Shaping a minibinder against a CENP-V/GFA domain protein

The starting design is a small helical protein that rests mainly on its third helix, against a CENP-V/GFA domain-containing protein from Pseudomonadota.

Starting design: GVTAEELASLDSMSAKELMAIADKNYAKMSREQKYEYLRILMYFPDDGSEQMALYLRAFLRRLAQ

Target: MPYSGSCACGAVTATIAGEPVAVRQCWCRQCQRMAAGSPTTNAMFATDDLELSGTLTTASYVAASGNTLTQSFCGACGTPVMGQSSARPQFRTLRLGFLDDAKDLTPTVAIWTDDAPSWAYIDPALETFPRQPPAPTNPSPIGRGSEPAKSAEG

Backbone model:
């Protein structure tokens, strides 16, 4: 089930050969800056599934973790395209608004909801976290969101 | 694949060492195996977690089967 993406002016396009690993909303202040006061909604894809065409403009900064976070966008029209952490070259975080026909990609989680403005509506079906979600404590089939698992079992 | 030597040593390895084994095998993983590995990486943004190492060990044992 391939996906495609295009920026508003058509200069940057993508095809993606697989399904997203996760779809999440982020309300942190940097995401609100990118999304003009809204959360980003992000579909996380394997890097190997992604083929980009056109020229991306990038902006990077070093996070408190020491990792470089890179935002990519179309320099001609400003459409945000994707994010990447230097710690996780194996996947890219594509902005849902860049994807051409992603209306059926449903977020399951909203993170950094403490930063959401007082007027924000957050779908009550989403699992919410005030900041970064905690790591799960017990492995289960991953892909069901960030719910804590029961005590450690393999 | 995961070598017999690697498999015997999984309990002594750090999360970074376990990731290195998974990364070497990534191109030969099935799509389902790739997605399982990528979800572990997404759930654990920091590489130093003992919980991450537990997930990676279980994954690598399944991969070796």
């Amino acid at each position: 089930m391939p996906y495609s993406g295009s920026c508003a002016c058509g200069a940057v396009t993508a095809t993606i050969a697989g399904e997203p690993v996760a779809v999440r909303q982020c309300w942190c202040r940097q995401c609100q800056r990118m999304a003009a006061g809204s959360p980003t909604t992000n579909a996380m894809f394997a890097t190997d599934d992604l083929e980009l065409s056109g020229t991306l403009t990038t902006a990077s900064y070093v996070a408190a973790s020491g990792n470089t976070l890179t935002q990519s966008f179309c320099g001609a029209c400003g459409t945000p395209v994707m994010g990447q952490s230097s710690a996780r070259p194996q996947f890219r975080t594509l902005r849902l608004g860049f994807l051409d026909d992603a209306k059926d990609l449903t977020p399951t989680v909203a993170i950094w909801t403490d930063d959401a403005p007082s007027w924000a509506y957050i779908d009550p079906a989403l699992e919410t976290f005030p900041r970064q979600p905690p790591a799960p404590t017990n492995p289960s089939p991953i892909g069901r969101g960030s719910e804590p698992a029961k005590s450690a079992e393999g | 694949g995961v070598t017999a030597e690697e498999l015997a040593s999984l309990d002594s390895m750090s999360a970074k060492e376990l990731m290195a084994i998974a990364d070497k095998n990534y191109a030969k993983m099935s799509r389902e195996q790739k997605y399982e590995y990528l979800r572990i990486l997404m759930y654990f943004p920091d590489d130093g977690s003992e919980q991450m190492a537990l997930y990676l060990r279980a994954f690598l044992r399944r991969l070796a089967q």

The third helix covers a largely nonpolar patch around target Val21, Met44 and Phe91, while the fourth meets a proline-rich target loop around Pro136 and Pro139. Every structure and binding effect here is a model's prediction, plausible but not measured. Each step starts from the running best, and all substitutions are in the binder.

1. Leu38, in the third helix, nestles against target Val21, Ala46 and Gln90, so what does L38F do? It is computed to be strongly unfavorable. The model cannot place the binder reliably, perhaps because the rigid ring overfills the space.

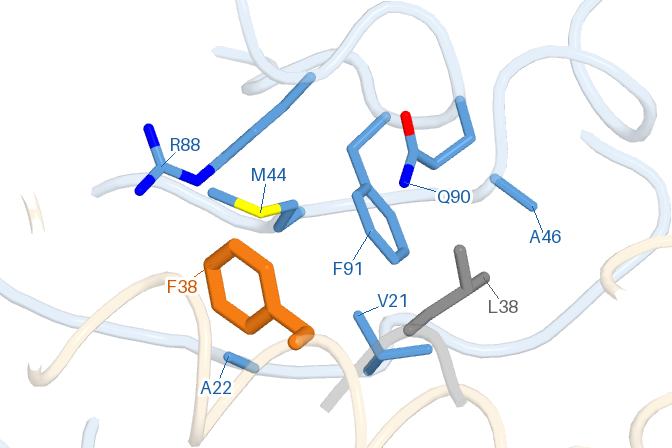
L38F near target Val21, Ala46 and Gln90, with the old side chain gray, the new one orange and target residues blue. In every panel, a dashed line is a polar contact in that particular model; only those that persist from model to model count as bonds in the text.

2. Further along that helix, Tyr43 lies against target Pro136 and Ile142; what about Y43W? Binding is more likely, by the model, and this becomes the running best. Tryptophan keeps target Ile142 and trades Pro136 for Pro133, while binder Glu36 and Ala58 gain contacts with the same loop. A broader ring probably suits its flat prolines.

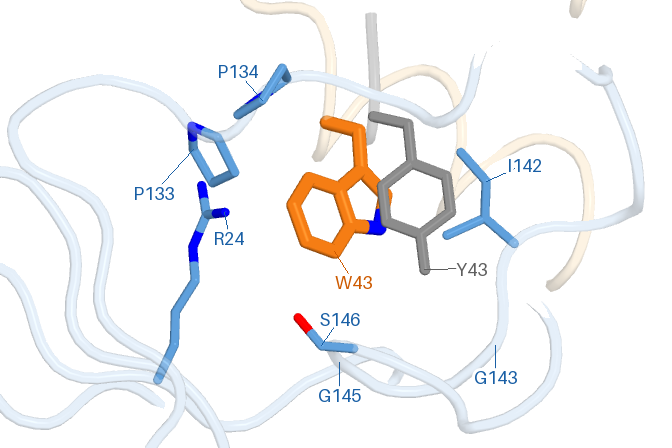
Y43W near target Pro133, Pro134 and Ile142.

3. Binder Leu10 has no lasting target contact, Tyr35 hydrogen-bonds to target Asp49 and the Glu19 backbone, and loop residue Pro45 grazes target Arg88 and Gln132. How do L10A, Y35K and P45E fare? Together they are computed to be unfavorable. Glu45 bonds to target Gln132, but Lys35 loses the tyrosine's bonds, which may outweigh that gain.

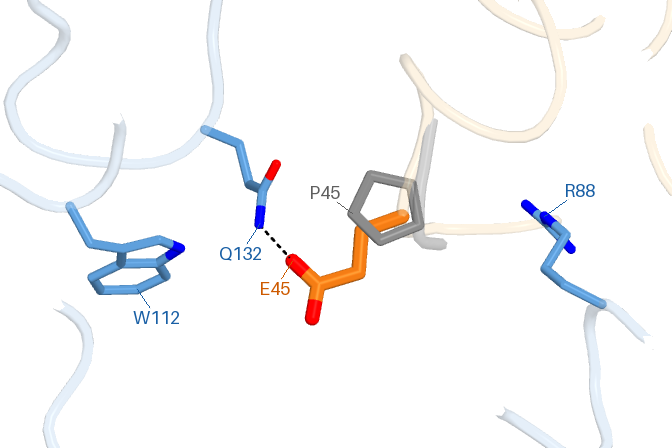
P45E near target Arg88 and Gln132.

4. What if Y35K, removing those same bonds, comes with A27K and Y55F? Binder Ala27 makes no regular contact, and Tyr55 lies along the proline-rich loop, bonding to the backbone of target Asn138. Predicted binding is about unchanged, so the running best stays. Lys35 disengages and Phe55 keeps only packing, while Lys27 brushes target Asp48 and binder Asp46 bonds to target Asn67. Gains and losses may cancel.

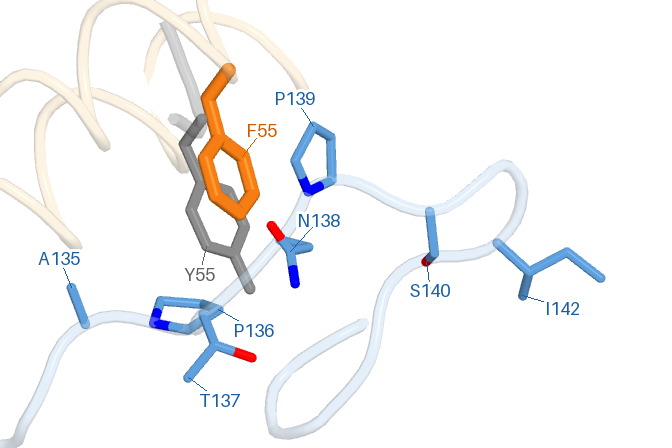
Y55F near target Pro136, Asn138 and Pro139.

5. Binder Met19 skims target Arg88, Met42 touches target Ala22 and Met44, and Phe44 meets target Ala135. What follows from M19Y, M42L and F44M? The model makes binding less likely. Leu42 keeps its neighbors and adds a backbone bond to target Arg24, but Met44 of the binder loses Ala135, and binder Asp47 loses its salt bridge to target Arg88. These losses may explain the result.

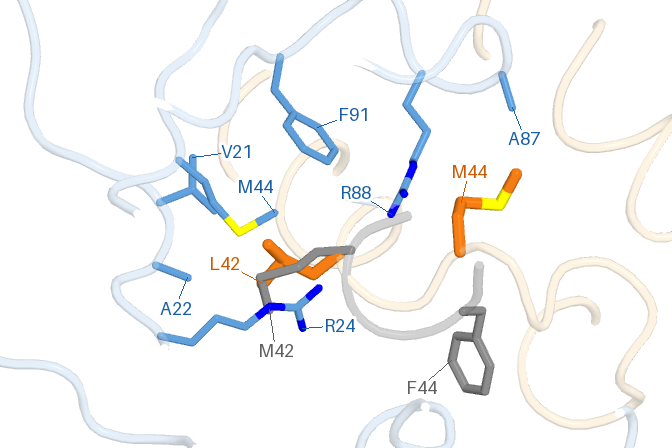
M42L and F44M near target Ala22, Arg24, Met44 and Arg88.

6. Binder Arg31 forms a salt bridge with target Asp49, and Tyr55 bonds to the target Asn138 backbone. How does R31Q with Y55F turn out? The pair is computed to be unfavorable. Gln31 hardly reaches its old partner, and Phe55 keeps its packing but lacks the hydroxyl, so either polar loss could be responsible.

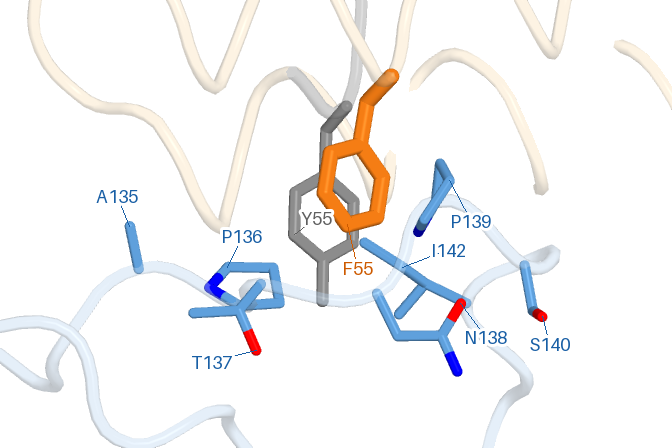
Y55F near target Pro136, Asn138, Pro139 and Ile142.

7. What of Y26N, Y37H and W43L, where binder Tyr26 lightly meets target Ala46 and Asp48, Tyr37 grazes target Gln90, and Trp43 covers target Pro133 and Ile142? Binding becomes less likely, by the model. Asn26 bonds to target Asp48 and Leu43 finds loop contacts, but His37 disengages and binder Glu36, Ala58 and Arg62 let go of the loop. Losing the broad ring may contribute, though it is not isolated.

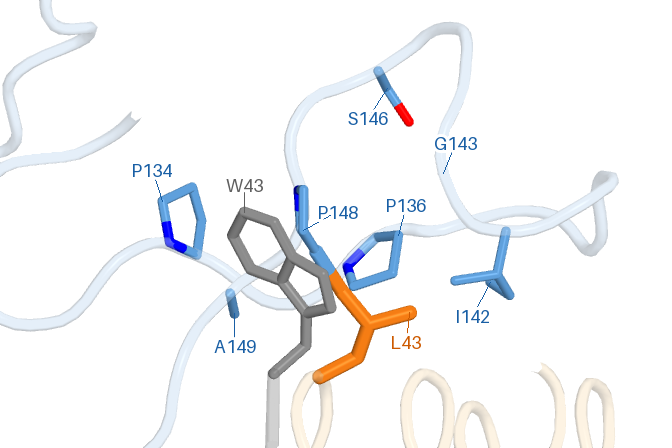
W43L near target Pro136, Ile142, Pro148 and Ala149.

8. What does R31Q do alone, given the arginine's salt bridge to target Asp49? The computed effect is unfavorable. Glutamine finds no lasting partner, suggesting that the charge pair matters in this pose.

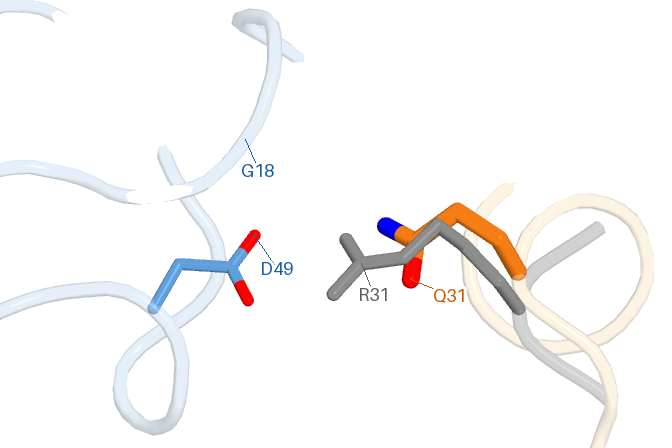
R31Q near target Gly18 and Asp49.

9. Binder Ile40, in the third helix, skims target Ile142, and Leu54, in the fourth, rests on target Pro139. What comes of I40P with L54I? Binding is far less likely, by the model, which finds no dependable arrangement. Proline lacks the backbone hydrogen a helix needs and is the likelier cause, although the two come together.

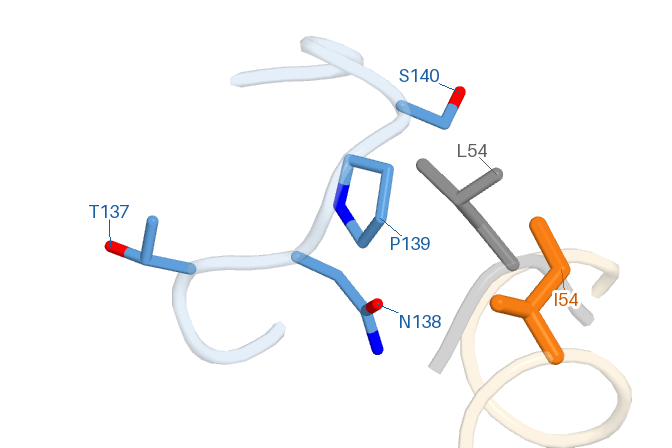
L54I near target Asn138 and Pro139.

10. And L41P, where the leucine touches target Arg88 and Gln90 and its backbone bonds to Arg88? This is computed to be highly unfavorable. The complex becomes uncertain, probably because proline distorts the helix while removing a contacting side chain.

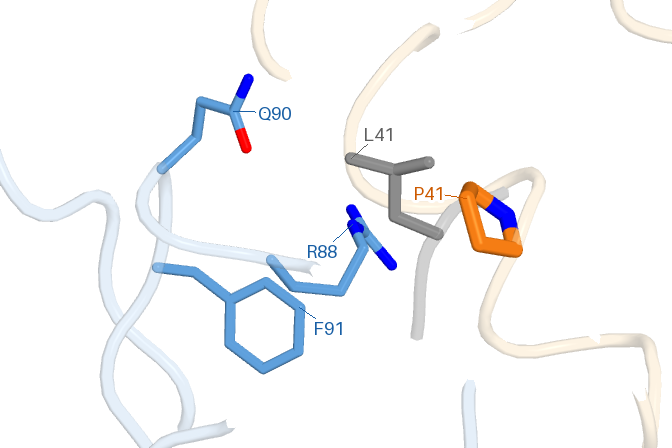
L41P near target Arg88, Gln90 and Phe91.

11. Met52, in the fourth helix, only brushes target Arg88; what does M52S bring? The design is less likely to bind, by the model. Serine grazes target Ala135, while binder Asp47 loses its salt bridge to target Arg88 and binder Ala58 leaves target Pro139. Methionine may help position its neighbors.

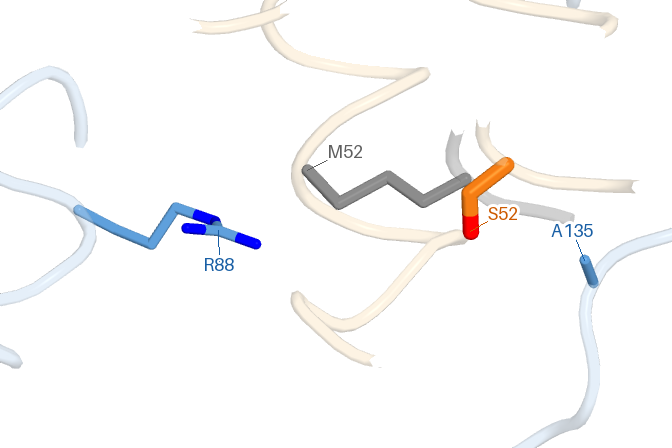
M52S near target Arg88 and Ala135.

12. Binder Glu36 leans on target Pro141, Leu38 on the patch around target Val21, and Asp46 just reaches target Arg88. How do E36S, L38G and D46S fare? They are computed to be very unfavorable, leaving no trustworthy complex. Glycine would empty a packed site and loosen the helix, but the other substitutions may share the blame.

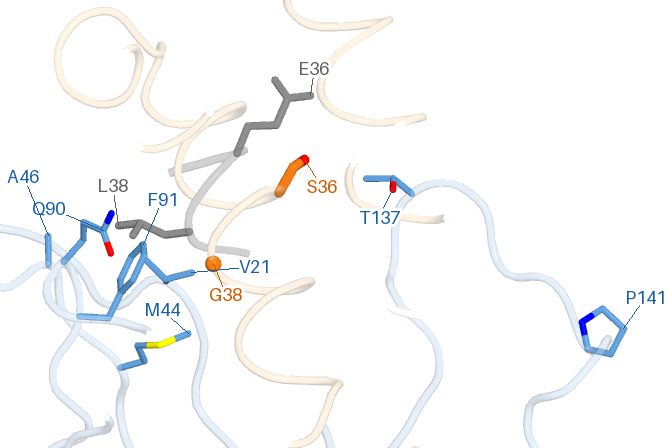
L38G and E36S near target Val21, Ala46, Gln90 and Pro141.

13. What happens when R31Q, removing the bridge to target Asp49, joins Y26L and Q51R? Binder Tyr26 is at the fringe of target Ala46 and Asp48, and Gln51 at that of target Ala135 and Pro136. The combination is computed to be favorable and becomes the running best. The binder shifts: Gln31 bonds to the backbone of target Glu19 and Pro20, Leu26 meets target Gln90, and Arg51 grazes target Ala135 and Ser146. The new pose apparently gives glutamine partners it lacked in step 8.

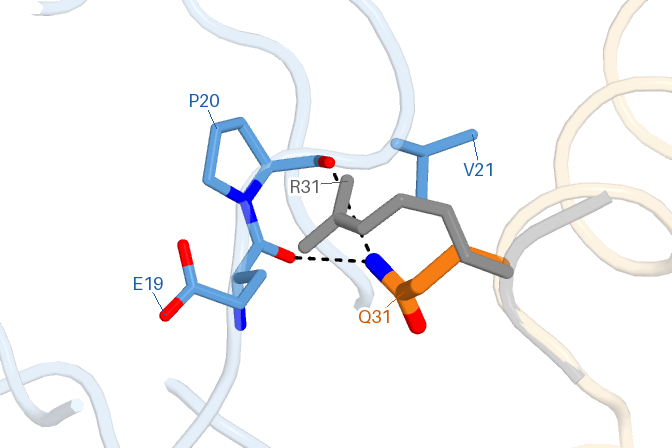
R31Q near target Glu19, Pro20 and Val21, with the old binder laid onto the new pose.

14. Binder Tyr35 now lies across target Val21 and Ala22, so what does Y35K do alone? Binding is much less likely, by the model. Lysine keeps only Val21, and binder Gln31 loses its bond to target Pro20. In this pose, a flexible charged chain seems a poor replacement for a ring on a nonpolar strand.

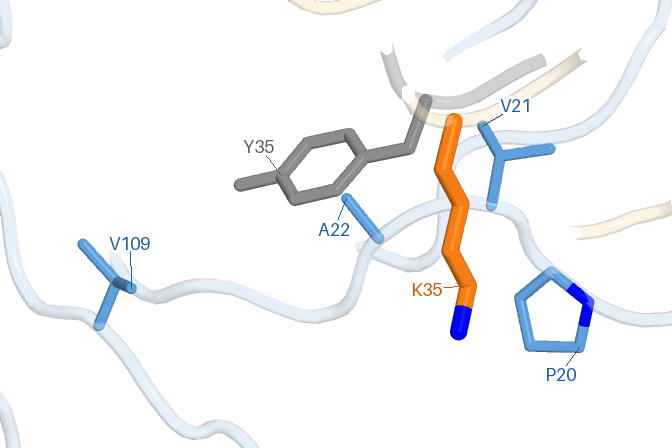
Y35K near target Pro20, Val21 and Ala22.

15. Binder Ala27 still has no regular partner, and the Pro45 backbone now bonds to target Asn67. What about A27K with P45E? The pair is computed to be strongly favorable and is the new running best. The pose shifts again, and Glu45 keeps the Asn67 bond while adding bonds to target Ser65, Ser151 and the Lys150 backbone. Lys27 only skims target Asp48, so glutamate looks the larger contributor, though neither is tested alone. Its partners differ from those in step 3, which may help explain the contrast.

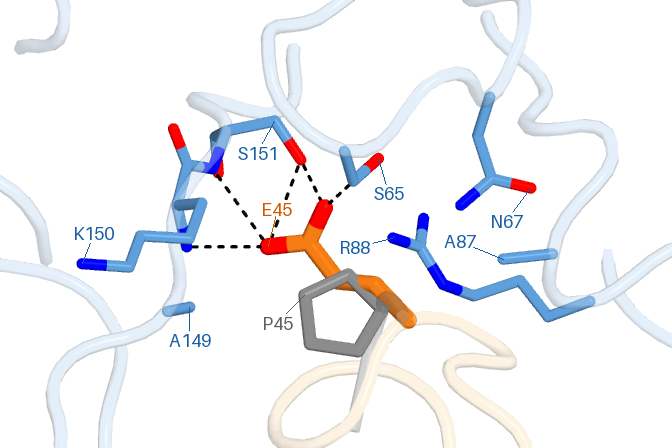
P45E near target Ser65, Asn67, Lys150 and Ser151.

16. What do E36D, I40S and L41I do, when binder Glu36 rests on target Pro136, Ile40 grazes that loop, and Leu41 touches target Arg88 and Phe91? The model makes binding far less likely and cannot settle on a placement. All three new residues are weaker helix formers, which may unsettle the main binding helix.

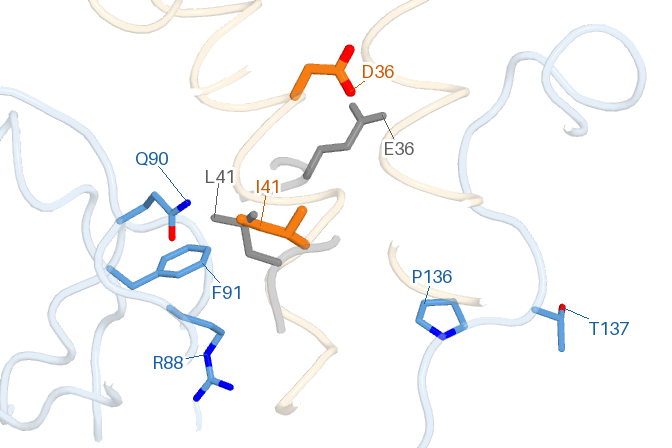
L41I and E36D near target Arg88, Phe91 and Pro136.

17. Binder Gln31 bonds to the backbone of target Glu19 and Pro20, Tyr37 bonds to target Gln90, and both Tyr37 and Leu41 touch target Phe91. How do Q31R, Y37K and L41F turn out? They are computed to be severely unfavorable, with no credible docking. Lost bonds, crowding by phenylalanine and charge repulsion near target Arg88 are all possible causes.

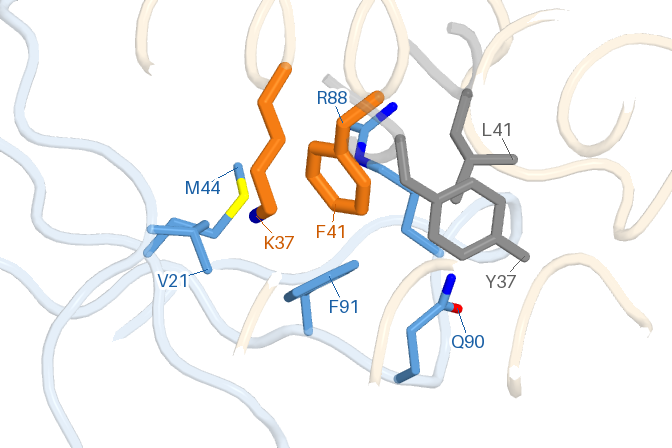
L41F and Y37K near target Arg88, Gln90 and Phe91.

The best design is that of step 15, carrying Y26L, A27K, R31Q, Y43W, P45E and Q51R. It is far more likely to bind than the start, by the model, and its interface is confidently predicted.

Final design: GVTAEELASLDSMSAKELMAIADKNLKKMSQEQKYEYLRILMWFEDDGSERMALYLRAFLRRLAQ

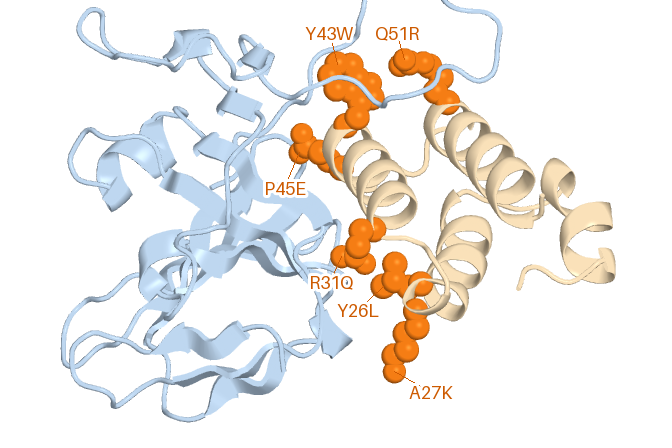
The final complex, with the target pale blue, the binder pale orange and side chains that differ from the start as orange spheres.

What does this target want? The predictions favor an intact third helix, with binder Leu38, Leu41 and Met42 against the patch formed by target Met44, Phe91 and Arg88. They favor rings around it: binder Tyr35 over target Val21, Ala22 and Arg24, Tyr37 by target Gln90, and Trp43 and Tyr55 along the proline-rich loop. At the edges, the final pose favors polar side chains with partners in reach: binder Gln31 at the target backbone, Glu45 at target Ser65 and Ser151, and Arg51 in a salt bridge with target Glu147. The predictions argue against proline or glycine within the third helix, phenylalanine at binder position 38 and, in the shifted pose, lysine at 35. They also suggest judging each polar substitution in its current pose, since its partners change as the binder moves.